A binder to the phosphate transport regulator from Pyrobaculum must match several kinds of chemistry at once. The helical site considered here mixes aliphatic and aromatic side chains with many acidic and basic ones, and covering a charged group costs hydration that a suitable partner must repay.

The target sequence is: MQRLRKVFSSGLDELKERIDSHLRLSQDSLRILQETIASRNLDKSAVDEAVRKITALEREGDEIVRDVVDRVAQGAVVPTVTNVVLVLLDNVDNILDMIYFAAKEIRRGRHLWTNDAIYSIVSAELKEMLDLVRTMLEYLQTMIKTNKAEDLRRYARIISSLEEEIDEIKENILDKVYALSLNAVEFNHIVSLIYTADKIADNIQDAAYHLATVVTSV

The starting design, a minibinder of 70 residues, is: SREALEQQMEVAEAIVEFYERKIQRREPFDSFNGDDDDDARPPIRPLEEYRERAERTLEQLREAYEAFDQ

Predicted structure:
């Protein structure tokens, strides 16, 4: 009995280690993304390099996803835990996907930042959203490293509170953007960035929920 | 046993669904981006191969399950 529990616990711990490695890729990608919005005058070569780095991290993420799914297929966790682990992995992978999407959108639309109304939002509200996302991601990584139900509930509440702040910033930006006389390309660019940041936060919140479910199910 | 087959089928189904979701997230952007440089995402085809492998495993498990009842 104890030998079997140790094997199942070791299997889940190894999957959590792989998921934590994936989250580190998101941490690195987010830092690079934040650096690209910190300077209005970042040249094209520097933006292209940032996108290349984030793309390479996204490719590493795909390898981790493959490894985790293969381990699940080989019985690394009991079948009753399988669905929750795969949903958690899906949310974690989507965090990195959305950072990659944001980086590509910035490269595509950075020439629009000559409009002061656009760059005002990028350098203030979007920056604030991404700072909160980084804090959320740090709490999620802390959650992956603990098995204490009380701590998991506390971290999940903090993450939910931060998501609420991000949602409020998003709503205020949307009201502001609808009041501006932006052309369609400008509107699409800024709205795409804002929704992408919100989506990252939603995925972190969902991952925290499923992580708490996985840990308390074992 | 019957229960073991049912559990294996559930795992295979979950893996198929996982890859379906990942392909769906990636597919719309690949068709519009048209990027031809070294910062392009990996193609969808390997993901489709992984999904197809899981589907074949599921099919084999379903056949075994039906034979078990006979």
């Amino acid at each position: 009995m104890q030998r079997l529990r140790k094997v199942f616990s070791s299997g889940l711990d190894e999957l959590k280690e792989r998921i934590d490695s994936h989250l580190r890729l998101s941490q690195d990608s987010l830092r690079i993304l934040q650096e690209t919005i910190a300077s209005r005058n970042l040249d094209k070569s520097a933006v292209d390099e940032a996108v290349r780095k984030i793309t390479a991290l996204e490719r590493e993420g795909d390898e981790i996803v493959r490894d985790v799914v293969d381990r699940v297929a080989q019985g690394a966790v009991v079948p009753t835990v399988t669905n929750v682990v795969l949903v958690l992995l899906d949310n974690v992978d989507n965090i990195l996907d959305m950072i990659y999407f944001a980086a590509k959108e910035i490269r595509r639309g950075r020439h629009l930042w000559t409009n002061d109304a656009i760059y005002s939002i990028v350098s203030a509200e979007l920056k604030e959203m991404l700072d909160l996302v980084r804090t959320m991601l740090e709490y999620l990584q802390t959650m992956i490293k603990t098995n204490k139900a009380e701590d998991l509930r506390r971290y999940a509440r903090i993450i939910s509170s931060l998501e609420e702040e991000i949602d409020e910033i998003k709503e205020n930006i949307l009201d502001k953007v609808y009041a501006l006389s932006l052309n369609a390309v400008e509107f699409n660019h800024i709205v795409s960035l804002i929704y992408t940041a919100d989506k990252i936060a939603d995925n972190i919140q969902d991952a925290a929920y499923h992580l708490a479910t996985v840990v308390t199910s074992v | 046993s019957r229960e073991a087959l049912e559990q294996q089928m559930e795992v295979a189904e979950a893996i198929v669904e996982f890859y379906e979701r990942k392909i769906q997230r990636r597919e719309p952007f690949d068709s519009f981006n048209g990027d031809d440089d070294d910062d392009a995402r990996p193609p969808i085809r390997p993901l489709e191969e992984y999904r197809e492998r899981a589907e074949r495993t599921l099919e084999q498990l379903r056949e075994a399950y039906e034979a078990f009842d006979q």

All structures, and all gains, losses and neutral effects, are computational estimates rather than measurements.

## Trial 1: L47F

Leu47, in the binder's second helix, has no steady contact with the target. The swap L47F is predicted to be neutral. The new ring rests against the target's Asp62, apparently to little effect, and the starting design is retained.

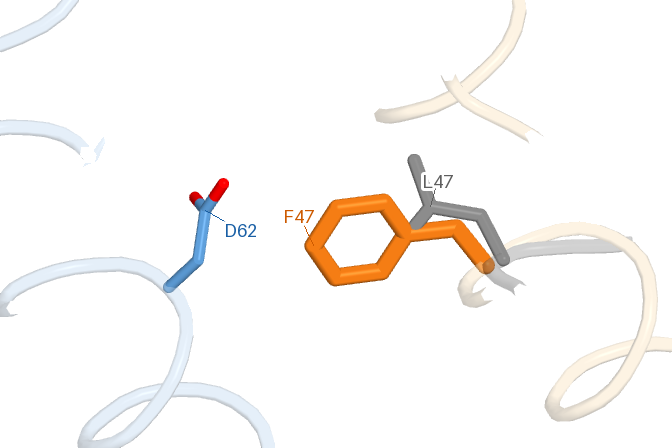
L47F beside target Asp62, with the old side chain gray, the new one orange and target residues blue. The close-ups each come from a single predicted structure, whose polar contacts are dashed; the text goes by what most predictions agree on, which may be fewer bonds.

## Trial 2: F29R, F32Y, L47F and Y50K

L47F returns with F29R and F32Y in the first helix and Y50K in the second. Beforehand, Phe29 lies against target Phe101, Tyr50 hydrogen-bonds to target Arg66, and Phe32 lacks a steady partner. The variant comes out ahead in the prediction and becomes the best design so far.

Arg29 and Lys50 form salt bridges to the target's Asp97 and Asp70, respectively. Phe47 meets target Asp62 and Arg66, while Tyr32 grazes target Arg108. The added charge pairs plausibly help, although neither is tested alone.

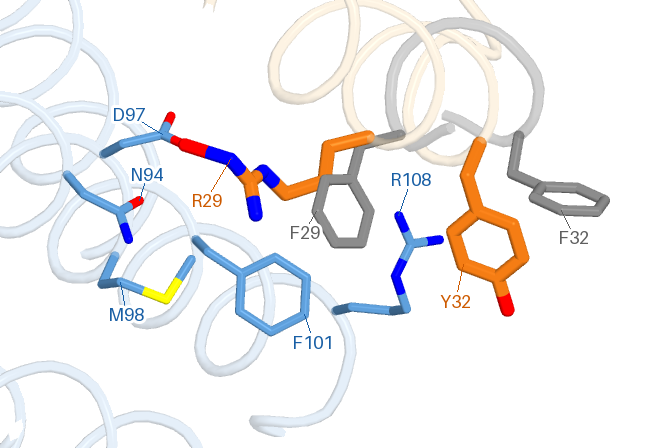
F29R and F32Y, with target Asp97, Phe101 and Arg108.

## Trial 3: P28A

P28A replaces a first-helix proline that has no lasting target contact. The modelled interaction gets stronger, and the swap is kept. Ala28 also lacks a partner, but nearby Arg29 now packs against target Asp97, and Tyr32 reaches target Phe101 and Asn188. Alanine restores the backbone NH that proline lacks, so a more regular helix may position these neighbours better.

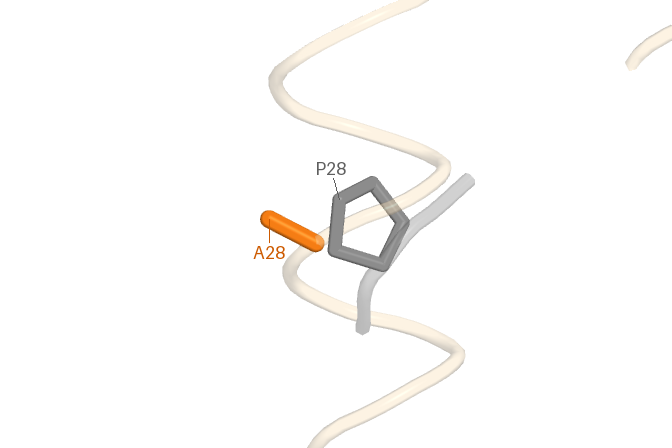
P28A, with no target residue near enough to draw.

## Trial 4: I15L, R26K and F47Y

These conservative swaps alter Ile15, which touches target Val69 and Ala73; Arg26, which pairs with target Glu58 and Asp62; and Phe47, which covers target Asp62, Val65 and Arg66. Together they are expected to reduce affinity sharply, and none is kept.

Leu15 trades target Val69 for Leu86, Lys26 hardly reaches its two acids, and Tyr47 hydrogen-bonds to target Asp62 but leaves Val65. Lost salt bridges and shifted nonpolar packing may both contribute.

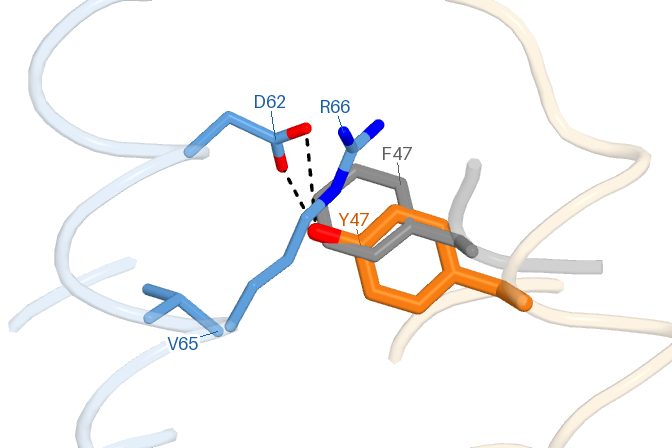
F47Y, with target Asp62, Val65 and Arg66.

## Trial 5: A14N, K22V and N33F

All three swaps lie in the first helix. Ala14 skims target Asn83 and Leu86, Lys22 pairs with target Asp62 and Asp93, and Asn33 contacts target Phe101, Lys104 and Arg108. The combination is predicted to be beneficial and is carried forward.

Phe33 spreads across the target's Phe101, Lys104, Glu105 and Arg108, and Asn14 settles against target Asn83. Val22 gives up both salt bridges, but the binder's Arg26 gains target Asp93 and Asp97. Broader packing and reassigned charge pairs probably outweigh the loss, though the credit cannot be divided.

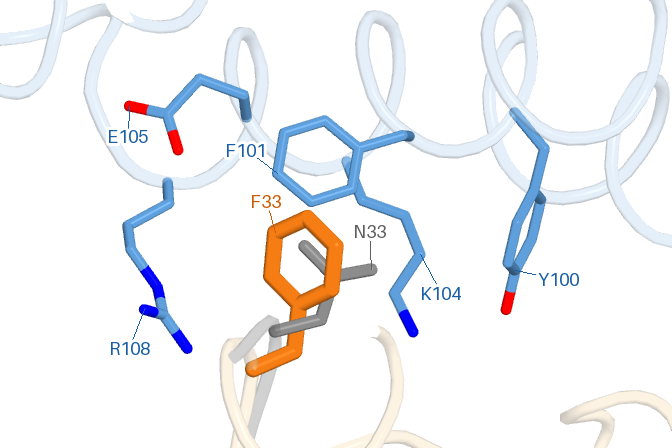
N33F, with target Phe101, Lys104, Glu105 and Arg108.

## Trial 6: F18L, R25V, F33M and K50S

The binder's Phe18 sits among target Val65, Val69, Leu86, Leu89 and Asp90, and Arg25 bridges target Asp90, Asp93 and Asp97. Phe33 covers the patch around target Phe101, while Lys50 pairs with target Asp70. With all four replaced, the design is far less likely to bind, by the model, and is set aside.

Leu18 retains only target Asp90, Val25 and Ser50 cannot form salt bridges, and Met33 covers less surface. The decline probably reflects several losses at once.

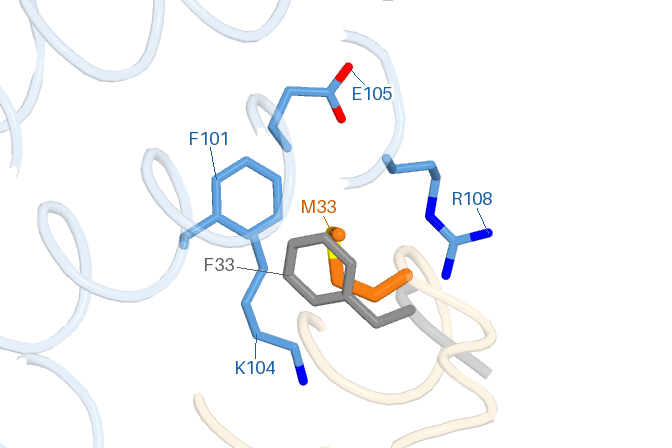
F33M, with target Phe101, Lys104, Glu105 and Arg108.

## Trial 7: Y19E, R29K, F33Q and A40K

Before these swaps, Tyr19 touches target Val69, Arg29 engages target Glu58, Asp97 and Tyr100, and Phe33 occupies its patch. In the binder's loop, Ala40 makes a backbone hydrogen bond to target Arg59. The variant comes out far behind in the prediction and is dropped.

Glu19 nearly loses the valine, Lys29 keeps target Asp97 but not Glu58, and Gln33 packs less widely. Lys40 preserves the backbone bond. Removing two aromatic surfaces is one plausible cause.

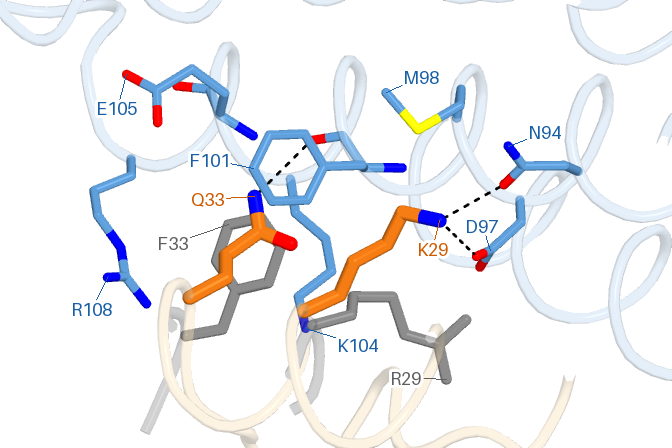
F33Q and R29K, with target Asp97, Phe101, Lys104 and Arg108.

## Trial 8: E3Q

E3Q removes a charge near the binder's amino terminus, where Glu3 has no steady target partner. Expected affinity is essentially unchanged, and the swap is not adopted. Gln3 likewise stays off the interface, which probably explains the tolerance.

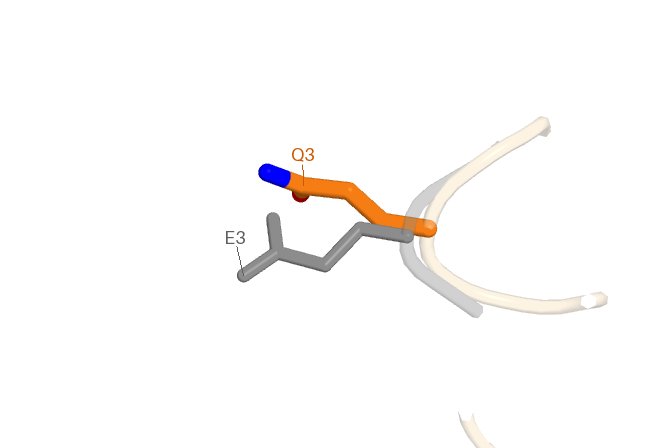
E3Q, with no target residue within drawing range.

## Trial 9: V11S, I15L, A40E and K50L

Val11 rests on target Pro79 and Thr82, and Ile15 on target Val69 and Ala73. Ala40 bonds to target Arg59, and Lys50 contacts target Arg66 and Asp70. The four swaps are predicted to be strongly deleterious and are discarded.

Ser11 only brushes the threonine, Leu15 again shifts toward target Leu86, and Leu50 forfeits the salt bridge, while Glu40 keeps the backbone bond. Thinner packing and fewer charge pairs are likely reasons.

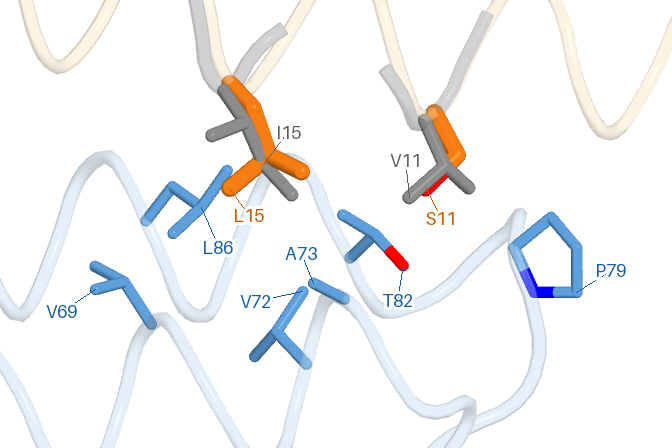
I15L and V11S, with target Val69, Ala73, Pro79, Thr82 and Leu86.

## Trial 10: F18A, Y19S, Y32L and F33S

This trial removes four aromatic rings from the binder. Phe18 and Tyr19 share the region around target Val69, while Tyr32 and Phe33 meet target Phe101, with the tyrosine also hydrogen-bonding to target Glu105, Asn188 and Ser192. The modelled interaction gets much weaker, so the best design so far stands. The variant cannot be placed reliably, leaving its contacts unknown, but stripping both patches presumably removes too much packing.

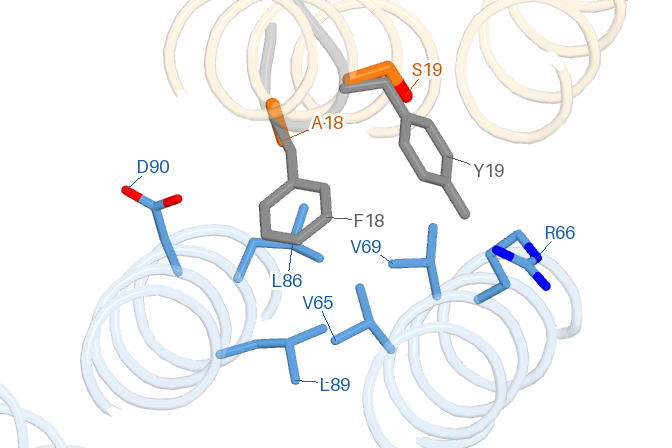
F18A and Y19S overlaid on the earlier design's pose, with target Val65, Val69, Leu86 and Leu89.

## Trial 11: P42G

The loop residue Pro42 touches target Thr55, Glu58, Arg59 and Tyr100. P42G comes out level in the prediction and is not retained. Gly42 holds none of those contacts, suggesting that this packing contributes little or is offset in a way the contacts do not reveal.

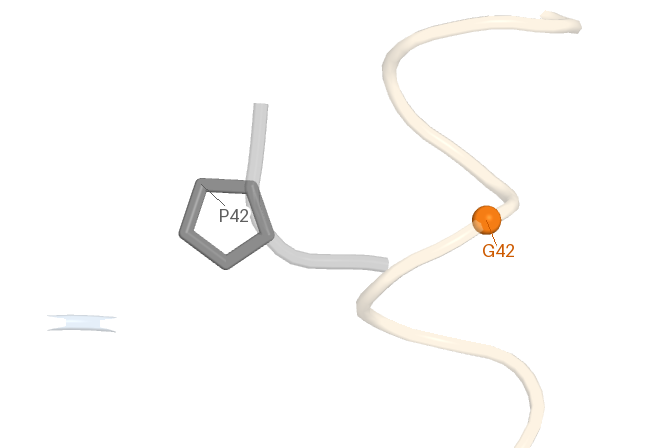
P42G, with the old binder overlaid on the new pose and no target residue close enough to show.

## Trial 12: E10L

E10L changes a first-helix glutamate without a stable target contact. By the model, binding is about as likely as before, and Glu10 stays. Leu10 merely grazes target Pro79, probably burying too little surface to matter.

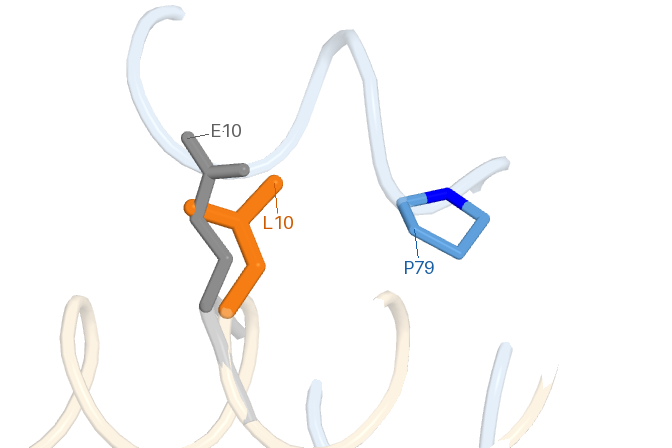
E10L beside target Pro79.

## Trial 13: F18I, V22A, R25Y and A40S

Phe18 occupies the target's aliphatic patch, and Arg25 spans three target aspartates. Val22 lightly touches two of them, while Ala40 bonds to target Arg59. Replacing all four is expected to reduce affinity greatly, and the swaps are rejected. No dependable bound arrangement emerges. As in trial 6, the loss of Phe18 and Arg25 is a reasonable suspect, but neither is isolated.

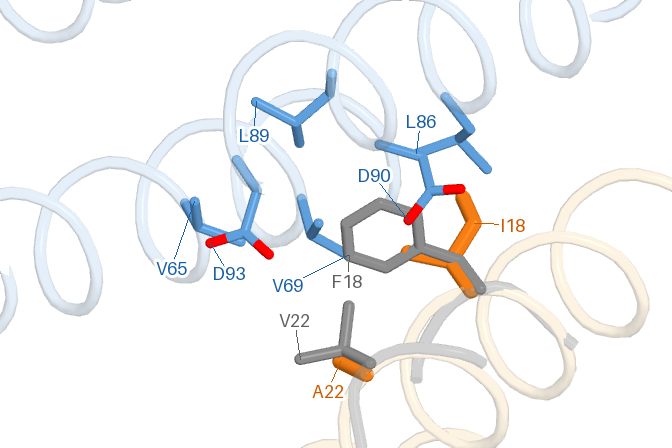
F18I and V22A overlaid on the earlier design's pose, with target Val65, Leu86, Leu89, Asp90 and Asp93.

## Trial 14: Q7G, E10L and D38E

The binder's Gln7 lies against target Pro79, its Glu10 has no steady partner, and its loop residue Asp38 pairs with target Arg107. The swaps are predicted to be neutral together and are not carried forward. Leu10 now packs against the proline as Gly7 nearly loses it, which may be an even exchange. Glu38 drops the salt bridge without an evident net cost.

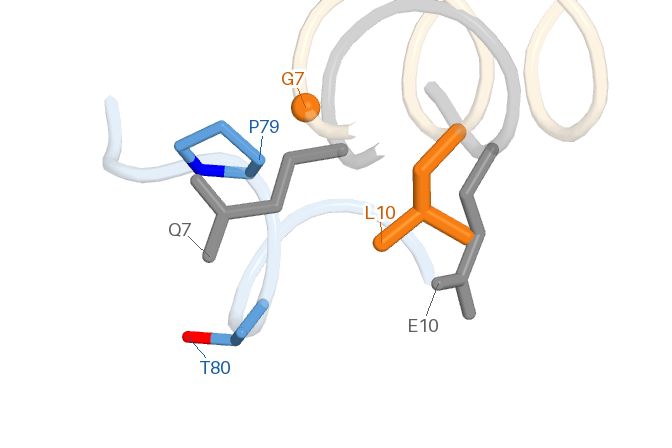
Q7G and E10L, with target Pro79 and Thr80.

## Trial 15: E63A

Glu63, late in the binder's second helix, makes no persistent target contact. With E63A the modelled interaction stays about as strong, and the swap is left out. Ala63 also has no partner, consistent with a position outside the interface.

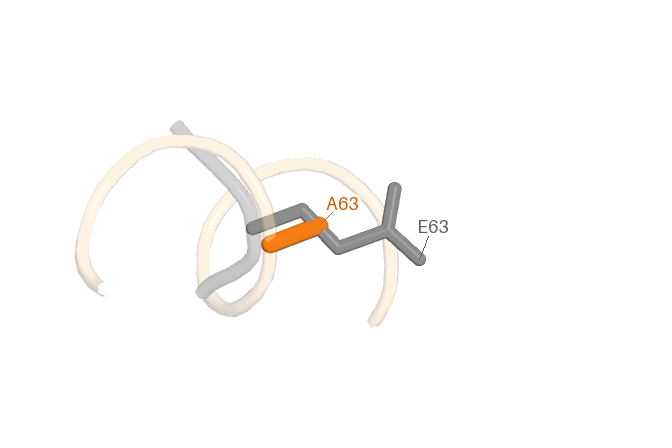
E63A, with no target residue near enough to appear.

## Trial 16: Y19M, R26Y and F47Y

Tyr19 touches target Val69; Arg26 bridges target Glu58, Asp62, Asp93 and Asp97; and Phe47 covers target Asp62, Val65 and Arg66. The triple variant falls far behind in the prediction and is not kept.

Met19 and Tyr47 preserve their packing partners, but Tyr26 offers only hydrogen bonds to target Asp62 and Asp93. Losing a positive charge amid these acids is the likeliest explanation, although F47Y, also present in trial 4, may contribute.

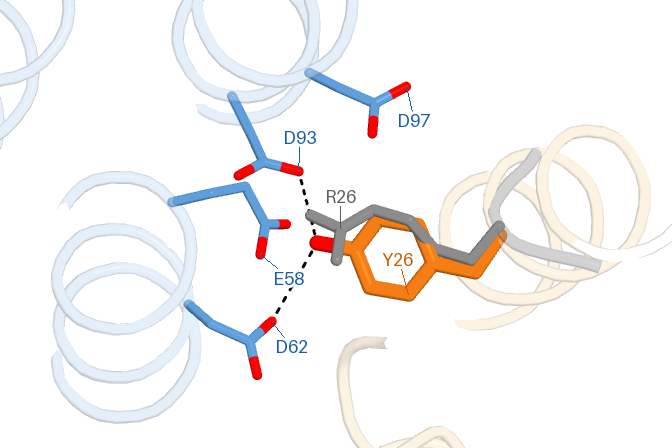
R26Y, with target Glu58, Asp62, Asp93 and Asp97.

## What the predictions favor

The best design overall comes from trial 5 and is far ahead of the start in the prediction. It carries A14N, K22V, P28A, F29R, F32Y, N33F, L47F and Y50K.

Its sequence is: SREALEQQMEVAENIVEFYERVIQRREARDSYFGDDDDDARPPIRPFEEKRERAERTLEQLREAYEAFDQ

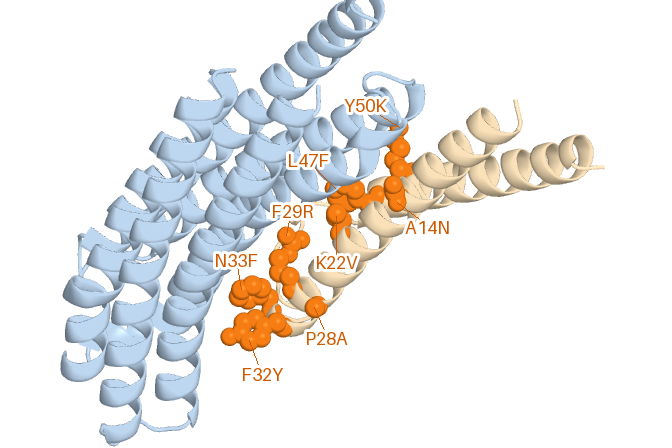
The final complex, with the target pale blue, the binder pale orange and side chains that differ from the start as orange spheres.

The predictions favor a first helix with a positively charged middle between two packing regions. Binder arginines at 21, 25, 26 and 29 meet the target's Glu58, Asp62, Asp90, Asp93 and Asp97. On one side, binder Val11, Ile15, Phe18 and Tyr19 supply nonpolar surface to the aliphatic patch. On the other, aromatics at 32 and 33 cover the area around target Phe101, with Tyr32 adding hydrogen bonds. The second helix contributes packing through Phe47 and a positive charge, Lys50, opposite target Asp70. Alanine in place of proline at binder position 28 is the only gain traced to a single swap.

The predictions disfavor combinations that strip the aromatic rings, shrink the nonpolar side chains or replace the central arginines, even with lysine, although individual contributions remain inferred. Binder positions 3, 7, 10, 38, 42 and 63 tolerate the swaps tried, with no predicted gain.